Minibinder designs against a Paracoccus head-tail adaptor protein

Target, the head-tail adaptor protein from Paracoccus (possibly one domain of it): MFTSNNLMRSATFFQPIKGRDADGKRIIEEVERFTVPAGLKPLRGGESVMQARLTARSPAIVTVMADSRTRTVTSEWVLLISGRRYEAKEDPRESEDFSLLELLVEAVG

Starting binder: SIRAVFYEAWNLLWELLKIAEKEVEEVTEEDKEKAARDIVEFLETYEEFEREIEKLKKEGDKKKAEAAQMISEFFRDNFIERYEALIEKFNQ

Predicted complex (target, then binder):
């Protein structure tokens, strides 16, 4: 949900596509799909601090408007926001009162 | 409807963000003119959004009105940040 400290940023979404390279090795290609405005709210809770310390991760909630494009997002999609890479950690959750999708994401570093 | 007004305000903030993120030397006169129009349009849209919230309150839909009020705060806070950044950038 939105808060007074939730800042809008441009978020570019990449879909991981499984494939093989020229040598037949399994690879994952991150295919750019769309760029949309998103609220970005860093998480500062106790469990989030402990997780960040153990893994150097920075968890956050990303909020986007639900439409035919954003509804295709699932866990393991990659986001680029203000030059920083985030990974979606779960499938989006739609909010009750508006067509908004909330994603738990994490950045390394 | 309040959803349609919400969507329009959300997209106007997005348009302002795209200009505000440019380096000073990348900002064109066309960008400045567009930002000025988008600022006026956002203020009009925000006033309409506030009116829609009042309708929800009068209709007794307290949960939706409260959620919309939180969104109103998000819009106001982000608009102020964008306006201040743009004014500072354009006065260089």
């Amino acid at each position: 949900m939105f808060t007074s400290n939730n800042l809008m940023r441009s978020a570019t979404f990449f879909q991981p596509i499984k494939g093989r390279d020229a040598d037949g090795k399994r690879i994952i290609e991150e295919v750019e799909r769309f760029t949309v405005p998103a609220g970005l709210k860093p998480l500062r809770g106790g469990e989030s601090v402990m997780q960040a310390r153990l893994t150097a991760r920075s968890p956050a909630i990303v909020t986007v408007m639900a439409d035919s494009r954003t509804r295709t997002v699932t866990s393991e999609w990659v986001l680029l926001i203000s030059g920083r890479r985030y990974e979606a950690k779960e499938d989006p959750r739609e909010s009750e009162d508006f067509s908004l999708l909330e994603l738990l994401v994490e950045a390394v570093g | 409807s309040i959803r349609a007004v919400f969507y329009e305000a959300w997209n106007l903030l997005w348009e302002l963000l795209k200009i505000a993120e440019k380096e000073v030397e990348e900002v064109t006169e066309e960008d400045k003119e567009k930002a000025a129009r988008d600022i006026v349009e956002f203020l009009e849209t925000y006033e309409e959004f506030e009116r829609e919230i009042e309708k929800l309150k009068k209709e007794g839909d307290k949960k939706k009105a409260e959620a919309a009020q939180m969104i109103s705060e998000f819009f106001r806070d982000n608009f102020i940040e964008r306006y201040e950044a743009l004014i500072e950038k354009f006065n260089q």

All structures and changes in binding were computed, and none was checked by measurement.

The first design carried K89L, in binder helix 3, where the lysine had no lasting contact with the target. The edit was flagged as a possible affinity gain over the starting binder. L89 stayed off the target too, but binder W14 traded packing against target S10 for a hydrogen bond to it and began to pack against target V36. Any benefit was probably indirect, perhaps through leucine's good fit to a helix. K89L was kept, and this design became the current lead.

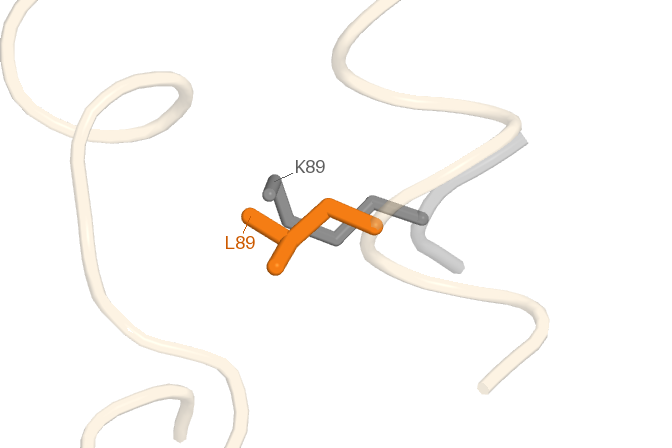
Close-up of K89L, with the old side chain gray and the new one orange; target residues, blue in the close-ups, are too distant to appear here. Here and below, any dashes link polar atoms that lie close in one sampled model; the text goes by what most predictions agree on, which may be fewer bonds.

The next design combined Y7W and W14D in helix 1 with A67W in helix 3. Y7 had rested on target M65 and A67 on target D97, while W14 lay across target T35, V36 and P37 and hydrogen-bonded to S10. The edits left the predicted hold on the target far looser than the current lead's, and were dropped. No reliable placement of the binder emerged. Replacing a broad ring with a small charged group plausibly uncovered a largely nonpolar patch, though either new tryptophan could also have crowded the interface.

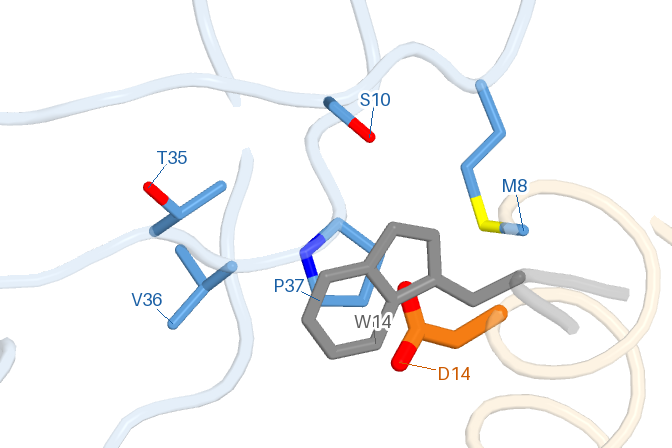
Close-up of W14D with target M8, S10, T35, V36 and P37.

N78S shortened a helix 3 residue that had hydrogen-bonded to the backbone of target N6 and M8 and packed against L7. The predicted binding outlook was positive relative to the current lead. S78 kept only the bond to the M8 backbone. Elsewhere, binder W10 reached target V64, binder L17 reached target S10, and binder W14 went back to packing against S10 without a hydrogen bond. The smaller side chain may have let helix 1 settle closer while still pairing with the target strand. N78S joined the current lead.

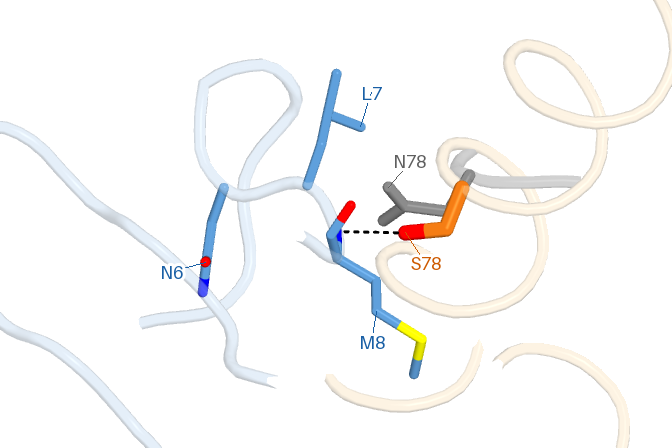
Close-up of N78S with target N6, L7 and M8.

R3Y and W10Y were made together in helix 1. R3 had hydrogen-bonded to target S99 and the backbone of E96 and D97, and W10 had covered target M8, P37, V64, M65 and L100. Predicted affinity was greatly diminished versus the current lead. Y3 lay against target F98 without the arginine's hydrogen bonds. Y10 kept target M8, P37 and M65, added F2 and a hydrogen bond to the P37 backbone, but lost V64 and L100. Lost polar anchoring, poorer filling of the hydrophobic site, or both could explain the drop. Neither edit was kept.

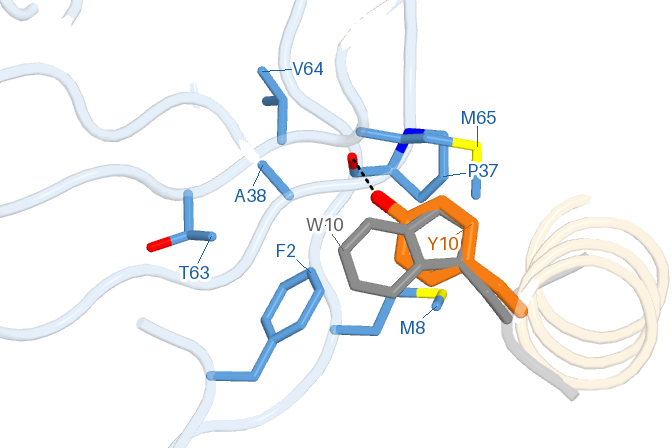
Close-up of W10Y with target F2, M8, P37, A38, T63, V64 and M65.

Another design joined W10Y to F74I and D77V in helix 3. Besides W10's hydrophobic site, this involved target F2, N6, L7, M8 and G39, all touched by binder F74, and target S4 and L7, which binder D77 only grazed. Against the target, this form was predicted to perform far worse than the current lead, and it was set aside. The binder took a different pose, with none of the new residues in stable contact. Shrinking both aromatics beside target M8 probably removed too much packing, although their separate costs were unknown.

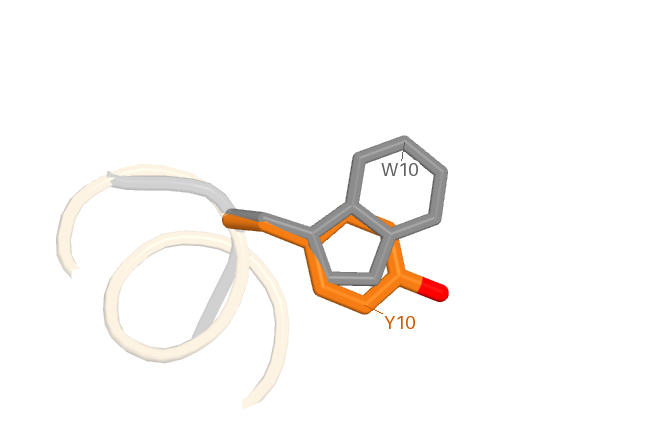
Close-up of W10Y, with the old binder overlaid on the new pose and no target residue near enough to draw.

R3Y, I71V and F74I came next. R3 had bonded to the target's E96–S99 stretch, I71 in helix 3 had packed against target F2 and F98, and F74 had lain over the target patch around M8. The variant was expected to bind much more weakly than the current lead and was discarded. Its position on the target was uncertain. Smaller side chains at 71 and 74 may have left gaps just as the hydrogen bonds from position 3 were withdrawn.

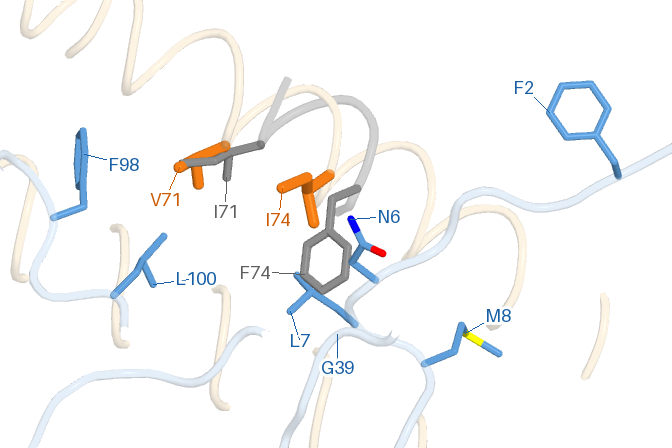
Close-up of F74I and I71V with target F2, N6, L7, M8, G39, F98 and L100.

R3G, made alone, removed the side chain that had reached target S99 and the E96 and D97 backbone. It was flagged for a possible large affinity loss against the current lead. The binder shifted to another pose, and G3 held no contact. This single edit suggested that position 3 helps orient the binder through hydrogen bonding, though glycine may also have frayed the start of helix 1. The arginine was left in place.

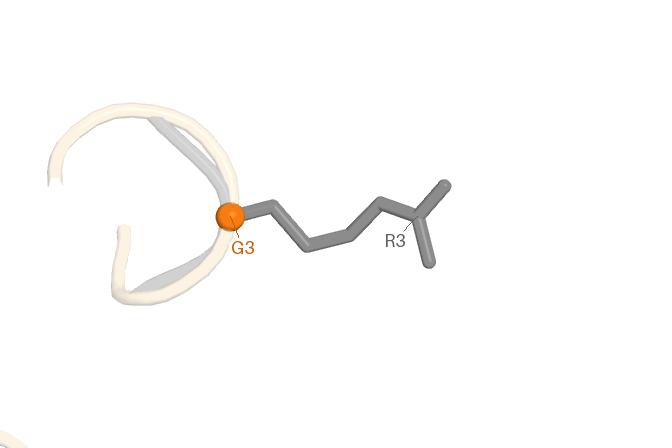
Close-up of R3G, with the old binder overlaid on the new pose and no target residue within drawing range.

R3Q and F74L again changed the binder's contacts with the target's E96–S99 stretch and with target F2, N6, L7, M8 and G39. The pair left the modelled grip far looser than the current lead's and was not carried forward. No dependable pose was found. Glutamine can donate hydrogen bonds but lacks arginine's reach and positive charge beside an acidic loop, and leucine lacks phenylalanine's flat face. Either shortfall could have mattered.

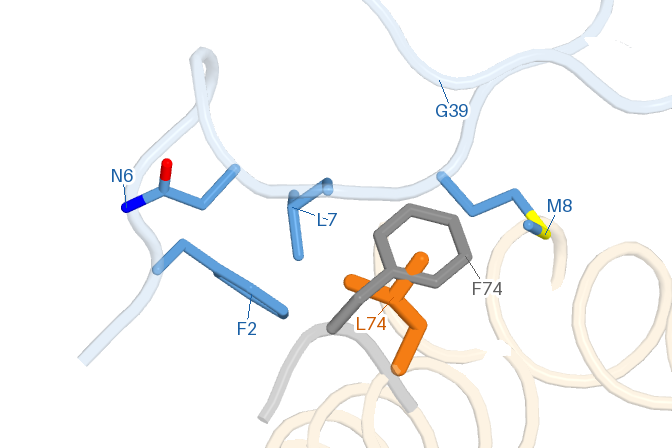
Close-up of F74L with target F2, N6, L7, M8 and G39.

The following design carried L13M in helix 1 with A68K and E73R in helix 3. L13 had packed against target M8, A68 had just brushed target F98, and E73 had no persistent contact. The computed binding outlook was strongly negative beside the current lead, which stayed unchanged. The model could not place the binder with confidence. A long charged lysine may have fitted poorly next to target F98, but the edits' effects could not be separated here.

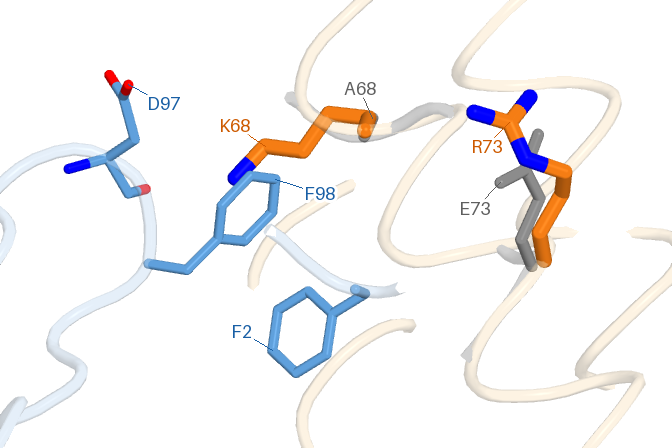
Close-up of A68K and E73R, with the variant overlaid on the earlier pose and target F2, D97 and F98 drawn.

F6W, F74S and S78L were tried together. F6 in helix 1 had packed against target M65, F98 and L100, F74 had covered the patch around target M8, and S78 had bonded to the M8 backbone. Predicted affinity fell far below the current lead's, and the edits were dropped. No trustworthy complex emerged. Serine would cover little of F74's patch, leucine has no side-chain group to hydrogen-bond with, and tryptophan may have been too bulky at position 6.

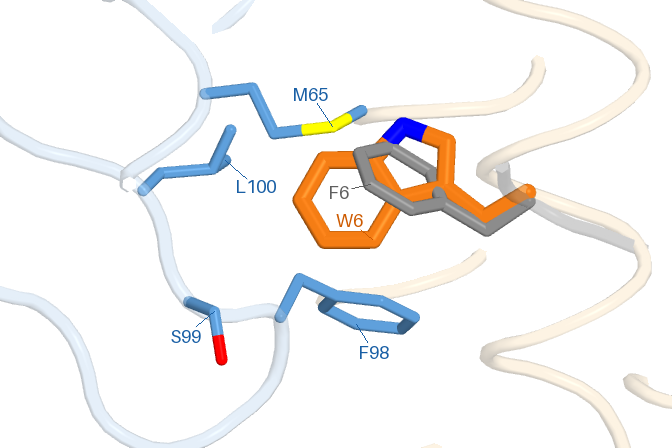
Close-up of F6W, with the variant overlaid on the earlier pose and target M65, F98, S99 and L100 drawn.

L17F was paired with R82Q. L17 in helix 1 had packed against target M8, R9 and S10. R82 in helix 3 had hydrogen-bonded to the target M8 backbone while sitting near the like-charged target R9. This form was predicted to perform worse against the target than the current lead and was not kept. The pose changed, leaving neither new residue in lasting contact. The rigid ring at 17 may have fitted poorly against the strand, though no design tested it alone.

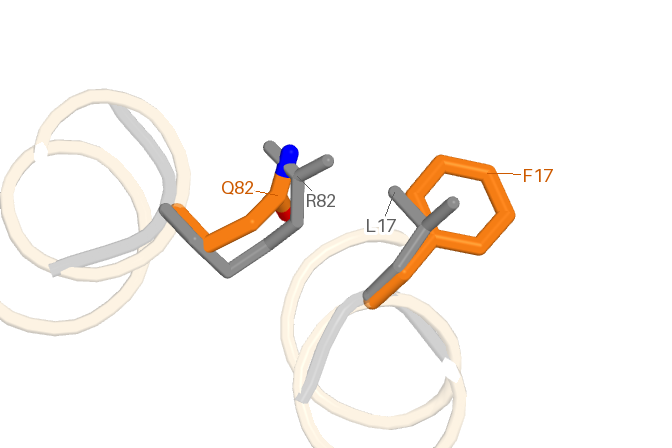
Close-up of L17F and R82Q, with the old binder overlaid on the new pose and no target residue close enough to show.

F6N and W10F altered adjacent turns of helix 1, where F6 had touched target M65, F98 and L100 and W10 had touched target M8, P37, V64, M65 and L100. The variant would presumably bind far more weakly than the current lead, so it was passed over. Its binding position was unresolved. A polar residue beside a smaller ring probably left the shared M65 and L100 surface poorly covered.

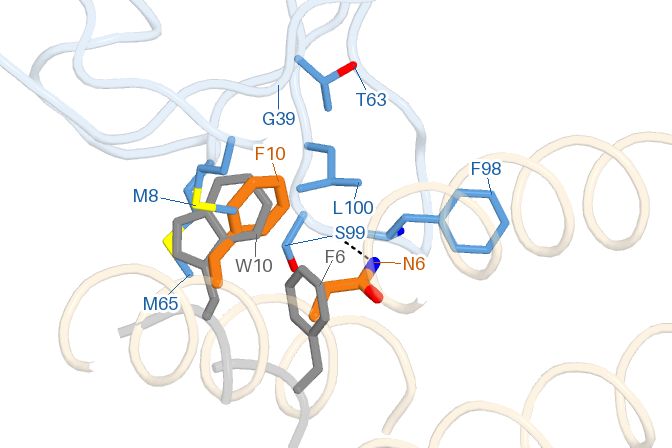
Close-up of W10F and F6N with target M8, G39, T63, M65, F98, S99 and L100.

A65L, A85S and N91S changed helix 3 residues that had no regular contact with the target. The set was flagged as a possible affinity gain over the current lead. The new residues also stayed clear of the target. Binder K64 now packed against target D97, binder R3 lost its bond to the D97 backbone, and binder R82 was no longer close to target R9. A small repositioning might have eased charge repulsion, but the contacts did not single out an edit. All three entered the current lead.

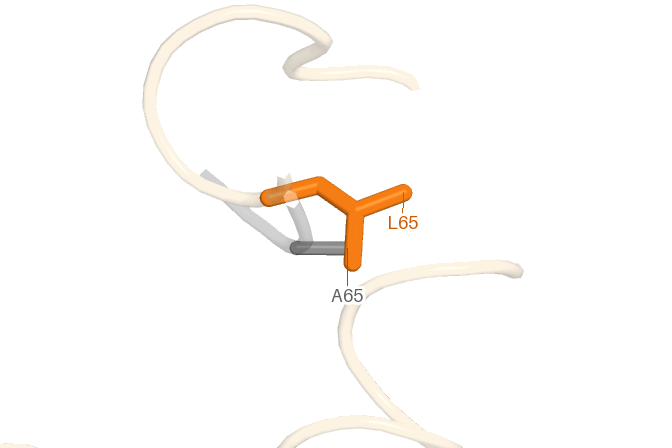
Close-up of A65L, with no target residue near enough to draw.

R3K and R82I replaced two arginines. In the current lead, R3 had hydrogen-bonded to target S99 and R82 to the target M8 backbone. The edits left the predicted hold on the target tighter than that lead's. K3 kept the S99 bond and added packing against target F98, while I82 made no stable contact. Lysine apparently preserved the long, positive hydrogen-bond donor, and isoleucine removed a positive charge from the neighborhood of target R9. Either could have helped, and both were carried forward.

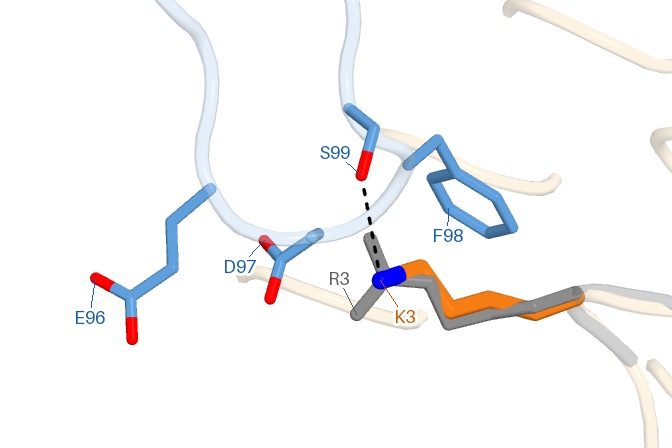
Close-up of R3K with target E96, D97, F98 and S99.

L13M was then made alone, at the leucine that had packed against target M8. The predicted binding outlook was about neutral relative to the current lead. M13 touched the same residue, suggesting that either hydrophobic side chain would serve. This also pointed to A68K, E73R or the combination as the cause of the earlier drop. The leucine was retained.

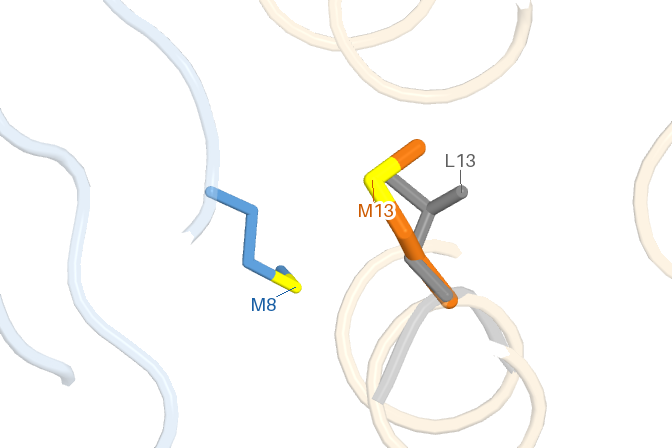
Close-up of L13M with target M8.

E21D shortened a helix 1 residue that had only skimmed target S10. Predicted affinity stayed about level with the current lead's. D21 made the same marginal contact with the same charge, so side-chain length at this edge probably mattered little. The edit was not adopted.

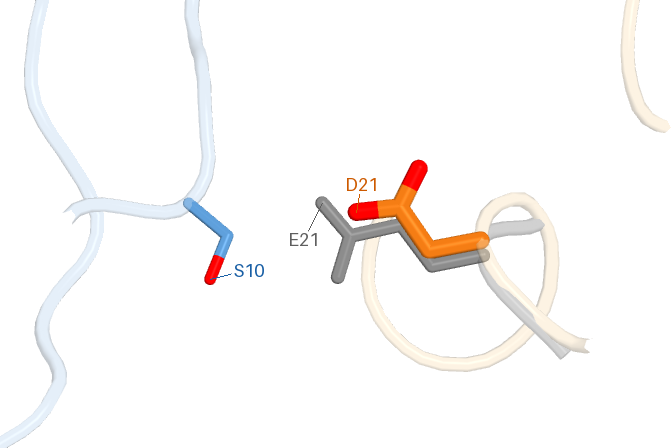
Close-up of E21D with target S10.

The best design overall carried R3K, A65L, N78S, R82I, A85S, K89L and N91S. It was predicted to bind far better than the starting binder, with a confidently modelled interface that included a salt bridge from binder E81 to target R9.

Its sequence: SIKAVFYEAWNLLWELLKIAEKEVEEVTEEDKEKAARDIVEFLETYEEFEREIEKLKKEGDKKKLEAAQMISEFFRDSFIEIYESLIELFSQ

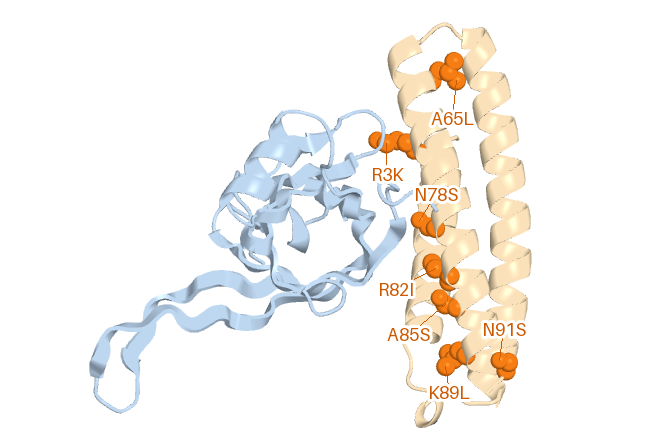
The whole final complex, with the target pale blue, the binder pale orange and the side chains that differ from the start as orange spheres.

The predictions favored broad hydrophobic coverage of the target's strands by binder helices 1 and 3. Binder F6 and W10 shared target M65 and L100, W14 covered target T35 to P37, and W10, L13, L17 and F74 surrounded target M8. Binder I2, A67, A68 and I71 gathered around target F98 in the neighboring loop. Designs that kept the aromatics at 6, 10, 14 and 74 fared best, although those were only ever changed alongside other residues.

For polar contacts, the predictions favored a long, positive donor at binder position 3 to reach target S99 and a small serine at 78 to meet the target M8 backbone. The best design faced target R9 with acidic E81 and left position 82 uncharged. Methionine at 13 and aspartate at 21 were tolerated, and edits away from the interface sometimes helped. The predictions argued against glycine at 3 and, less directly, against smaller or polar replacements for the aromatics, bulkier residues at 17, 67 and 68, and leucine at 78.